Reading a minibinder interface on a bacterial DUF985 protein

The starting design is a 90-residue minibinder that lays its second and third helices against a bacterial DUF985 domain-containing protein. Every structure and binding outcome here comes from computation, not from experiment.

Target sequence: MMDAEHWKQELGLAPHPEGGWYRRFFASPINVRTEHGSRPTMTAIHYLLEKGQYSAWHRLRSHELWHWHAGGPVLVHCADDSGIATHKLGSQSELTLTIDPNTWFAAEPAPETSYVLVSCTVSPGFDFEDFEWGEPEALMTAFPEDERLIRRLTR

Starting binder sequence: NEEARKEIRKRHEKIIKSPEVPFDEEALRENKKKLESVIDKAVARYGKKIGEKEADKAIEKELKESLLIVKGTADNDKELRKKRKKKKKQ

The predicted pose of the binder on its target:
């Protein structure tokens, strides 16, 4: 079984500002026009989270697919009209998750996980213009029964 | 909001000139729209709270983290372009 350091070196991962480790490994040379400008048809990163690290609440204007690769399970929390749903990705749970455009989501290793490696594919490709940090007070107003979860994964 | 935007832009430019987030002149030109969106998002989140102690700390953090994402993506894209050129030569 490979450890986190193996993947950081093998995949050339760099620290993410919020925590965790990532690297974009693909950006399509083919573009598509969107309402907000031209974008690659697809971009993809490898993303590694260790215990205590997380992907804070955010959303994108594009679809994002999460693909589990190694380590332990990851929890991906997605907010929609009916509340926050938690998806568990891992070798003995779901292997993939599709996150629809404009969905607030956050992610963290499951409690039993020391590290998790995923890839995240974004289509139309990731551009910071399409990215939005979650606002904890607005999220807690919209999802009052989930205050602790929202606060835990806030930047 | 015009005063808030002006103030946030001032802080943004201070961070860009710092060694923590080193953009060179080419990177600034190539990423102009993305850099403006960092300002837009910070104004939307904190524009009414500029000057409050906690909000000012949060603004600094958000601007820096957002700029690091823009910089890291730009660097990765340069690396990917170099790999594509080498593949074509073979």
């Amino acid at each position: 079984m490979m450890d986190a350091e193996h993947w950081k070196q093998e995949l050339g991962l760099a620290p993410h500002p919020e925590g965790g480790w990532y690297r974009r490994f693909f950006a399509s040379p083919i573009n598509v026009r969107t309402e907000h400008g031209s974008r690659p048809t697809m971009t993809a990163i490898h993303y590694l989270l260790e215990k205590g690290q997380y992907s804070a609440w955010h959303r994108l204007r594009s679809h994002e697919l999460w693909h589990w690769h190694a380590g332990g399970p990851v929890l991906v929390h997605c907010a929609d009209d009916s509340g926050i749903a938690t998806h568990k990705l891992g070798s003995q749970s779901e292997l993939t998750l599709t996150i629809d455009p404009n969905t607030w989501f956050a992610a963290e290793p499951a409690p039993e996980t020391s590290y998790v490696l995923v890839s995240c594919t974004v289509s139309p490709g990731f551009d910071f213009e399409d990215f939005e940090w979650g606002e904890p007070e607005a999220l807690m107003t919209a999802f009052p029964e989930d205050e602790r979860l929202i606060r835990r994964l806030t930047r | 909001n015009e005063e808030a935007r002006k103030e946030i832009r001032k802080r943004h430019e201070k961070i860009i000139k710092s060694p923590e987030v080193p953009f060179d002149e080419e990177a600034l030109r190539e990423n102009k729209k993305k850099l403006e969106s960092v300002i837009d998002k910070a104004v939307a989140r904190y524009g009414k709270k500029i000057g409050e102690k906690e909000a000012d700390k949060a603004i600094e953090k958000e601007l820096k983290e957002s700029l690091l994402i823009v910089k890291g993506t730009a660097d990765n894209d340069k690396e990917l372009r170099k790999k594509r050129k080498k593949k074509k030569k073979q």

Target residues are always labelled as such, and all others belong to the binder. V38, K41, S66, I69 and V70 gather around target F128, while R45, E62, S66 and I69 meet target W133. Farther along helix 3, N76 and L80 rest on the target strand carrying R24. Salt bridges include K33 to target E129, K34 to target D127, D77 to target R24, and both E62 and E65 to target R155. Each mutant is made from and compared with the current lead, which at first is this design.

Q: What do S37K in helix 2 and K61R in helix 3 do?

A: Predicted affinity falls. K37 touches target E129 as serine does, forming no salt bridge despite the opposite charges. R61 turns a glancing contact with target R155 into a closer one with a backbone hydrogen bond. However, E62 loses its salt bridge to that arginine and K34 loses its packing against target D127, which may outweigh the gain.

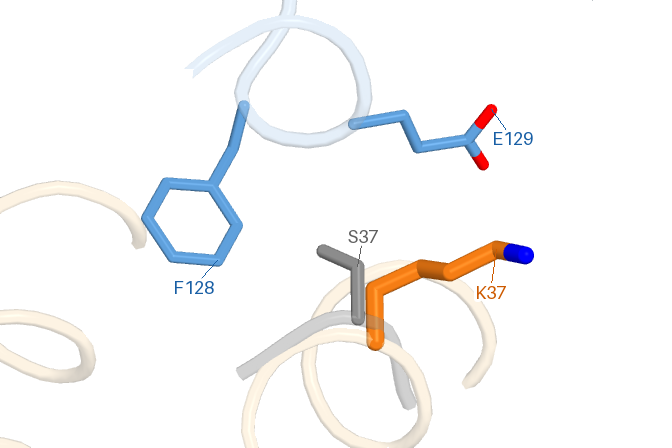
S37K beside target F128 and E129, with the old side chain gray, the new one orange and target residues blue. Throughout, dashed lines are the polar contacts of just the one model drawn; the text counts only contacts that most of the models share.

Q: How does the mutant with S37I and N76E fare?

A: Predicted affinity is about unchanged, so the starting design stays. The nonpolar I37 adds contact with target F128. E76 keeps the hydrogen bond to the backbone of target R24 and also reaches target Y22. Losses elsewhere may offset these gains, including the salt bridges from E62 to target R155 and from E79 to target R23.

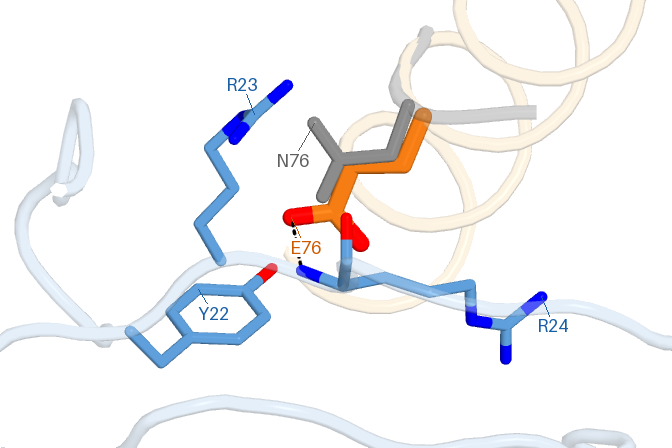
N76E next to target Y22, R23 and R24.

Q: What if N76E is paired with L68V?

A: This mutant is far less likely to bind, by the model, and cannot be placed reliably on the target. In the current lead, L68 lies against target P17, which a shorter valine may not reach. Since N76E is tolerated alongside S37I, suspicion falls on L68V, though it is not tested alone.

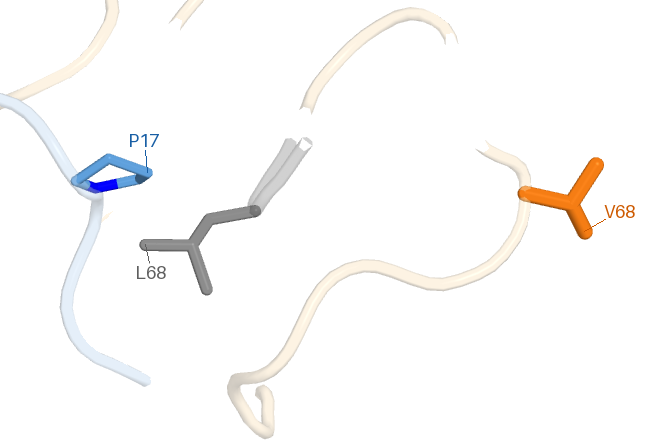
L68V near target P17, with the mutant laid onto the earlier design's pose.

Q: What follows from K33N and I69V?

A: The predicted effect is negative. N33 gives up the salt bridge to target E129. Valine, one carbon smaller than isoleucine, keeps target P17, F126 and F128 but loses target H16 and W133, plausibly loosening the nonpolar centre of the interface. E62 and E65 also lose their salt bridges to target R155.

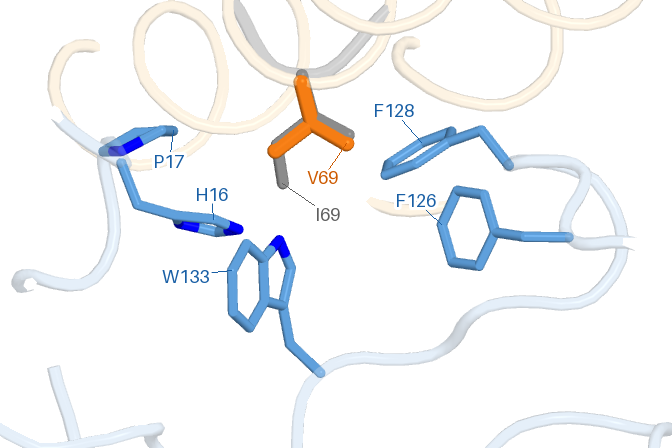
I69V among target H16, P17, F126, F128 and W133.

Q: And K33S with I69M, at the same positions?

A: The predicted effect is roughly neutral, and neither substitution is kept. S33 replaces the salt bridge to target E129 with a hydrogen bond. Flexible M69 trades target H16 for target F131 while retaining target W133. Set beside the valine mutant, this suggests that position 69 needs enough length to span the aromatic patch.

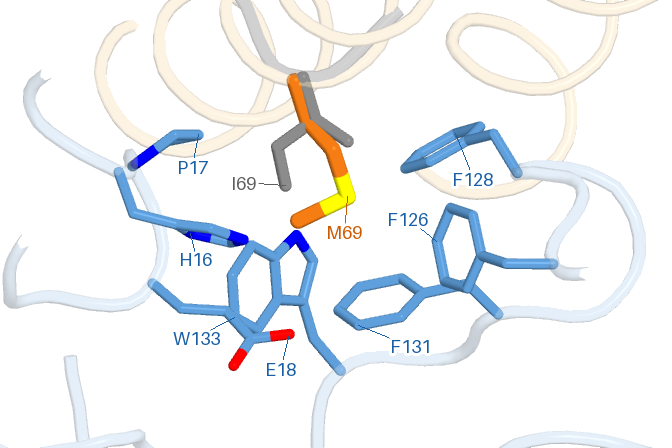
I69M with target P17, F126, F128, F131 and W133.

Q: What happens with V38L in helix 2 and D77K in helix 3?

A: Predicted affinity falls sharply, and no dependable arrangement of the complex emerges. V38 sits against target F128, where leucine may be too bulky. D77K turns a salt bridge with target R24 into a potential repulsion between positive charges. Either could be responsible.

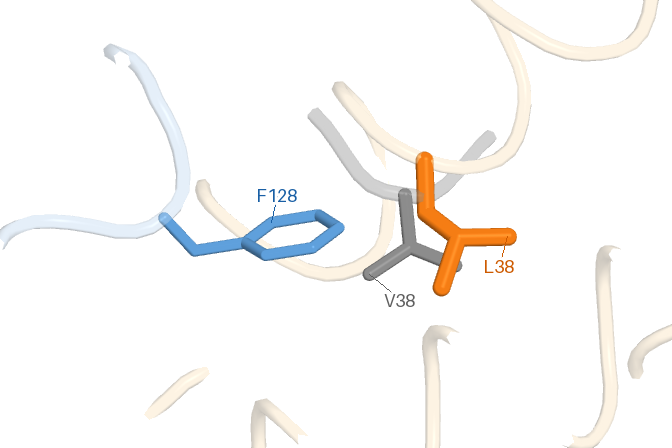
V38L beside target F128.

Q: What do S66N and T73E, both in helix 3, bring?

A: Predicted affinity rises, and this mutant becomes the current lead. N66 preserves serine's contact with target F128 and its hydrogen bond to target W133. Where T73 only grazes the surface, the longer, negative E73 lies against target R24 and F126 and forms a salt bridge with the arginine. That pairing is a plausible source of the gain, although the substitutions are not separated. Elsewhere, R45 gains a salt bridge to target E135, and N76 loses its hydrogen bond to the target backbone.

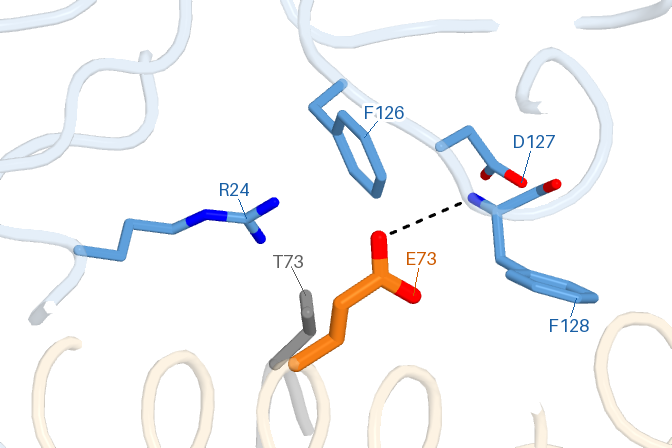
T73E with target R24, F126, D127 and F128.

Q: How does the current lead respond to R45L and E73M?

A: The predicted effect is strongly negative, leaving the binder's position uncertain. R45 in helix 2 bonds to the backbone of target W133 and pairs with target E135, while E73 pairs with target R24. Nonpolar side chains can make none of these links, which probably explains the decline.

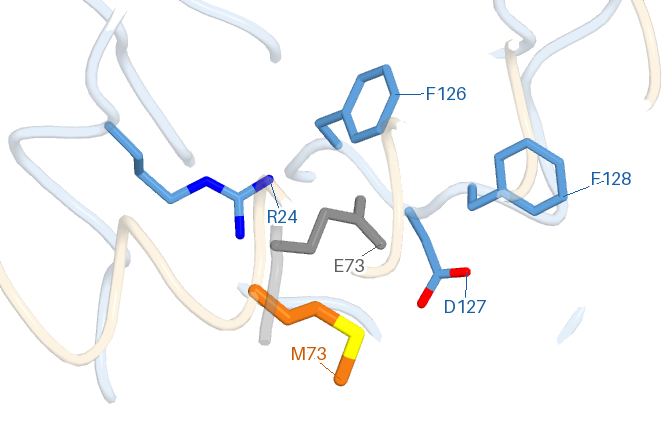
E73M near target R24 and F126, with the mutant laid onto the earlier design's pose.

Q: What about R45F with V70I?

A: By the model, the mutant is much less likely to bind, and it has no trustworthy placement. Phenylalanine offers a ring but lacks arginine's charge and hydrogen-bond donors. Isoleucine adds bulk where V70 already meets target F128, so crowding may also contribute.

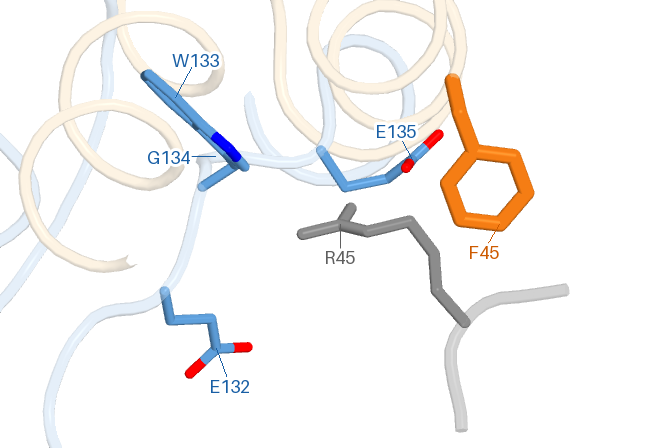
R45F near target E132, W133, G134 and E135, overlaid on the earlier design's pose.

Q: What comes of N66W and E73D?

A: Predicted affinity falls steeply. The large W66 reaches target H16, P17 and F131 but has no hydrogen bond to target W133. K41 shifts its contacts, and R45 loses its bond to the target backbone. Because D73 retains the salt bridge to target R24, disruption by the tryptophan seems the likelier cause.

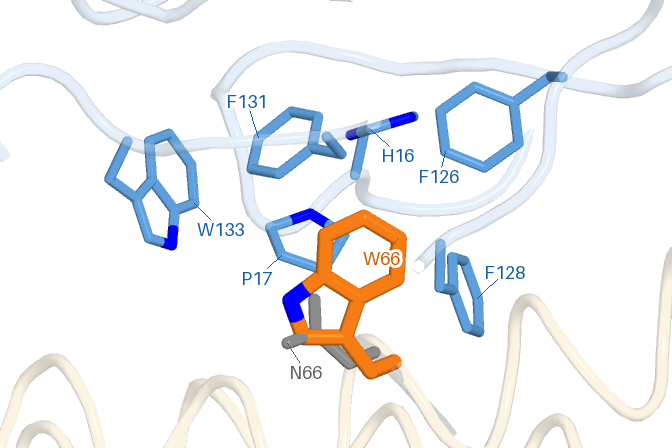
N66W among target H16, P17, F128, F131 and W133, with the old binder laid onto the new pose.

Q: How do E62Q and N66F compare with the current lead?

A: Their predicted effect is heavily negative, and the model cannot settle on a complex. Q62 removes the charge that pairs with target R155. F66 puts a ring with no hydrogen-bonding group where a compact amide bonds to target W133. Both losses may matter.

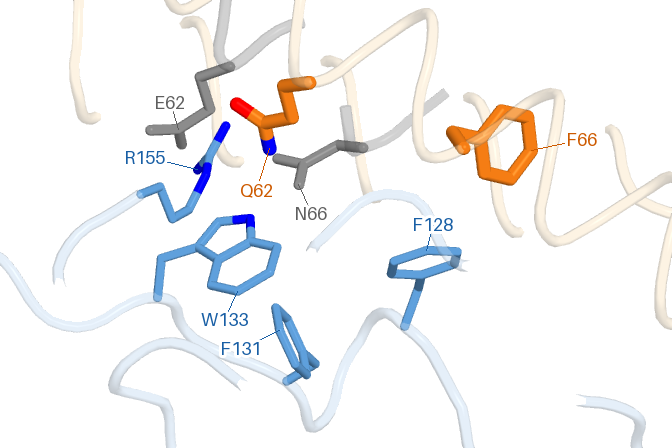
N66F and E62Q with target F128, F131, W133 and R155.

Q: What is the result of N66Q with I69V?

A: The mutant is far less likely to bind, by the model. Glutamine has the same amide as asparagine on a longer stem, and it touches target W133 without the hydrogen bond. V69 loses target F126 and F131. Even conservative substitutions appear to upset the fit here, though their shares are unknown.

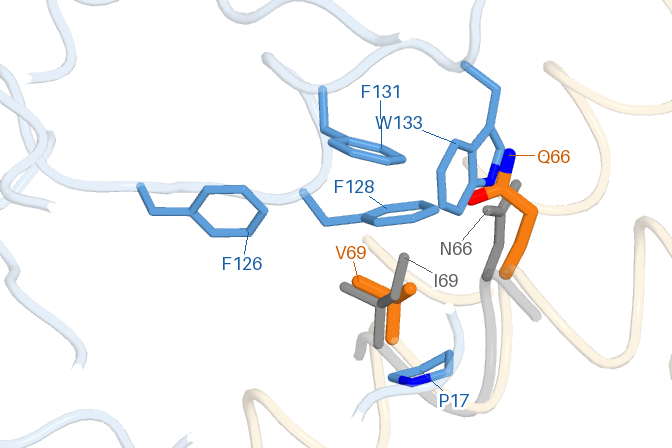
I69V and N66Q among target P17, F126, F128, F131 and W133.

Q: Where do E62D and L68R take the design?

A: Predicted affinity falls a long way, with no reliable docking to inspect. Aspartate keeps the negative charge but may be too short to pair with target R155. Arginine brings a charge to the spot where leucine meets the nonpolar ring of target P17, probably a poor match.

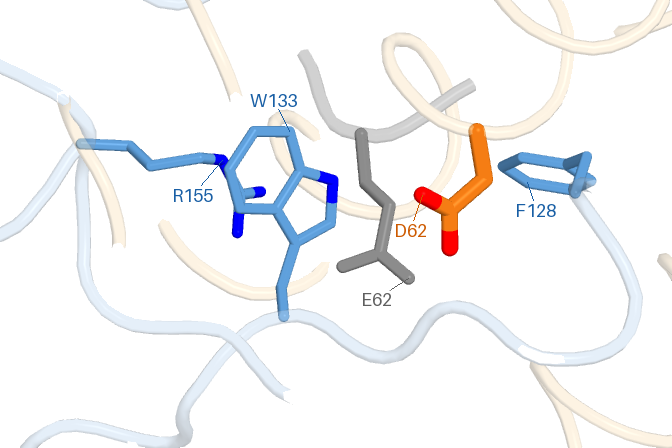
E62D near target F128, W133 and R155, with the mutant set on the earlier design's pose.

Q: What do K34S in helix 2 and N76Q in helix 3 do?

A: The predicted effect is positive, and both join S66N and T73E in the current lead. Position 34 only brushes the target before and after. N76 merely touches target R24, whereas the longer Q76 lies along target Y22, R23 and R24 and restores the hydrogen bond to the backbone of target R24. That closer fit may drive the gain, but K34S could contribute. The improvement comes despite I69 leaving target F126 and E79 losing its salt bridge to target R23.

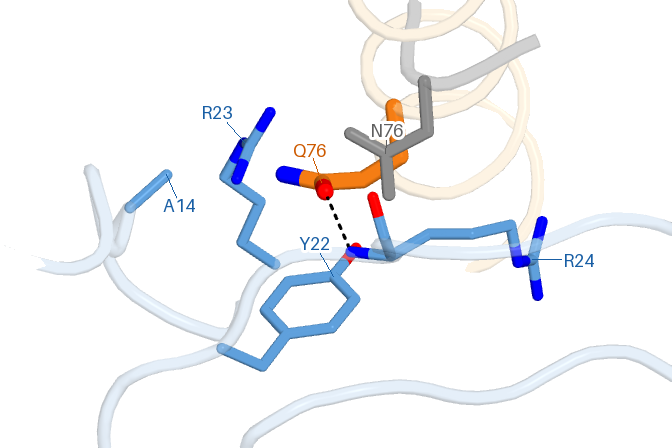
N76Q beside target A14, Y22, R23 and R24.

Q: What happens with F23M in a binder loop and E65G in helix 3?

A: Binding becomes much less likely, by the model, and the complex is poorly defined. Glycine removes the salt bridge from E65 to target R155 and tends to destabilize helices. Binder F23 has no consistent contact with the target, so the contacts cannot explain any part it plays.

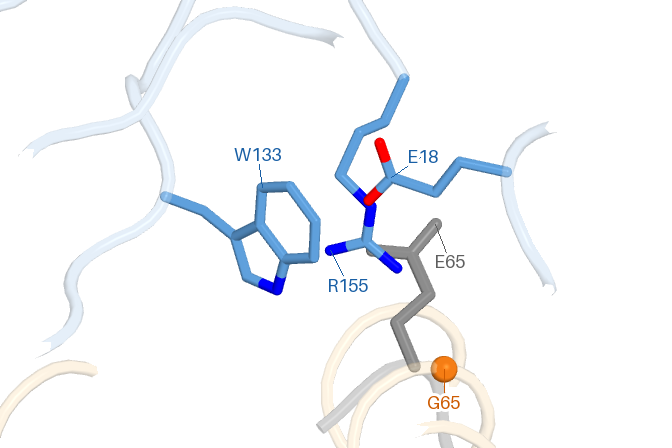
E65G with target E18, W133 and R155.

Q: How does the combination of K33E and G72W fare?

A: Predicted affinity falls. E33 replaces the salt bridge to target E129 with two negative charges close together. In helix 3, G72 hardly reaches target Y22, while W72 spreads over target A14, P15, H16 and P17. The added surface may fail to repay the repulsion, or may itself be unfavorable.

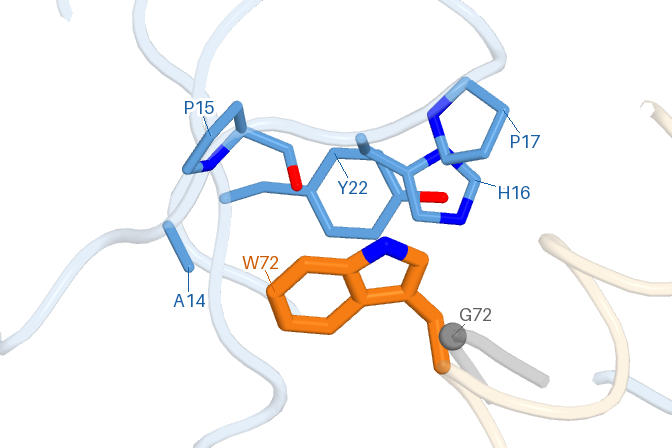
G72W alongside target A14, P15, H16, P17 and Y22.

Q: What follows from N66D and L80R?

A: The predicted effect is large and negative. D66 keeps the contact with target F128 and the hydrogen bond to target W133, but a charge among aromatic rings may be costly to shield from water. L80 covers target R24, F25, F26 and A27, whereas R80 retains only the alanine. Lost nonpolar packing is therefore another candidate.

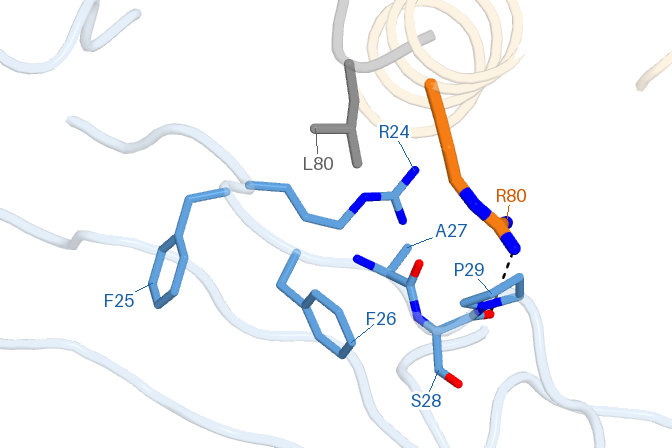
L80R near target R24, F25, F26 and A27.

Q: What about S37V with Q76Y?

A: This mutant is less likely to bind, by the model. V37 adds contact with target E129. Y76 moves along the strand, bonding to the backbone of target A27 instead of target R24. It takes up target F26, while L80 loses target R24 and F26, suggesting that the two binder residues compete for one surface. I69 also exchanges target W133 for target F126.

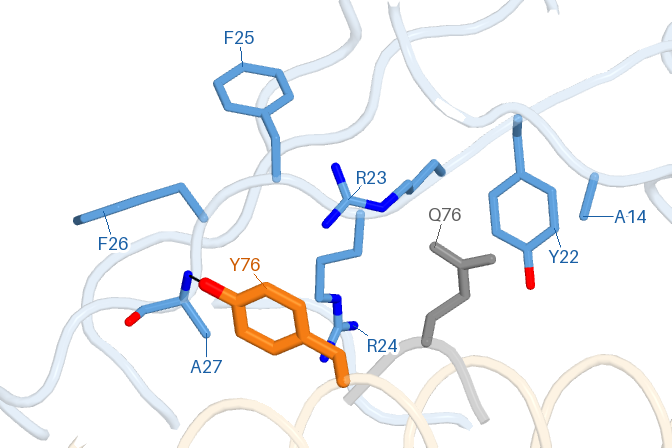
Q76Y along target Y22, R23, R24, F25, F26 and A27.

The best design overall carries K34S, S66N, T73E and N76Q. Its predicted affinity is far above that of the starting design, and its interface is modelled with confidence.

Final binder sequence: NEEARKEIRKRHEKIIKSPEVPFDEEALRENKKSLESVIDKAVARYGKKIGEKEADKAIEKELKENLLIVKGEADQDKELRKKRKKKKKQ

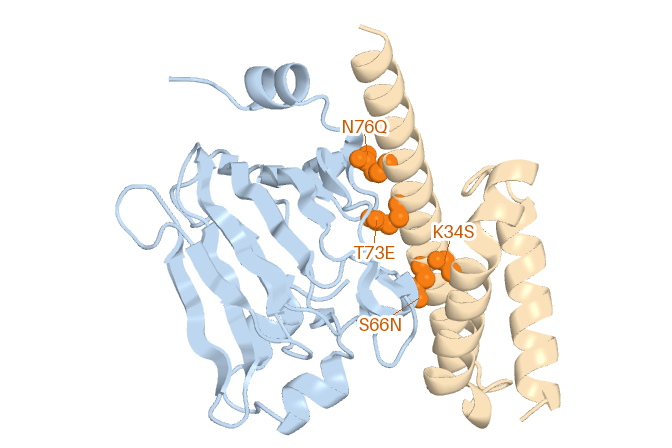
The whole final complex, with the target pale blue, the binder pale orange and side chains that differ from the start as orange spheres.

Because substitutions come in pairs, the preferences of single positions are inferences. The predictions favor a closely fitted centre over target F128, F131 and W133, with valines at binder positions 38 and 70, isoleucine or methionine at 69, and a small, neutral hydrogen-bonding residue such as asparagine at 66. They also favor leucines at 68, against target P17, and at 80, over target F25 and F26.

Around that centre, the favored binder has K41 and R45 bonding to the target backbone, glutamates at 62 and 65 near target R155, and E73 paired with target R24. Glutamine at 76 reaches the backbone of that same arginine. The predictions argue against bulk or charge at 66, shortening 69, nonpolar replacements for R45, arginine in place of the interface leucines, and charge reversals at 33 or 77. New contacts tend not to raise predicted affinity when they displace the packing and hydrogen bonds already in place.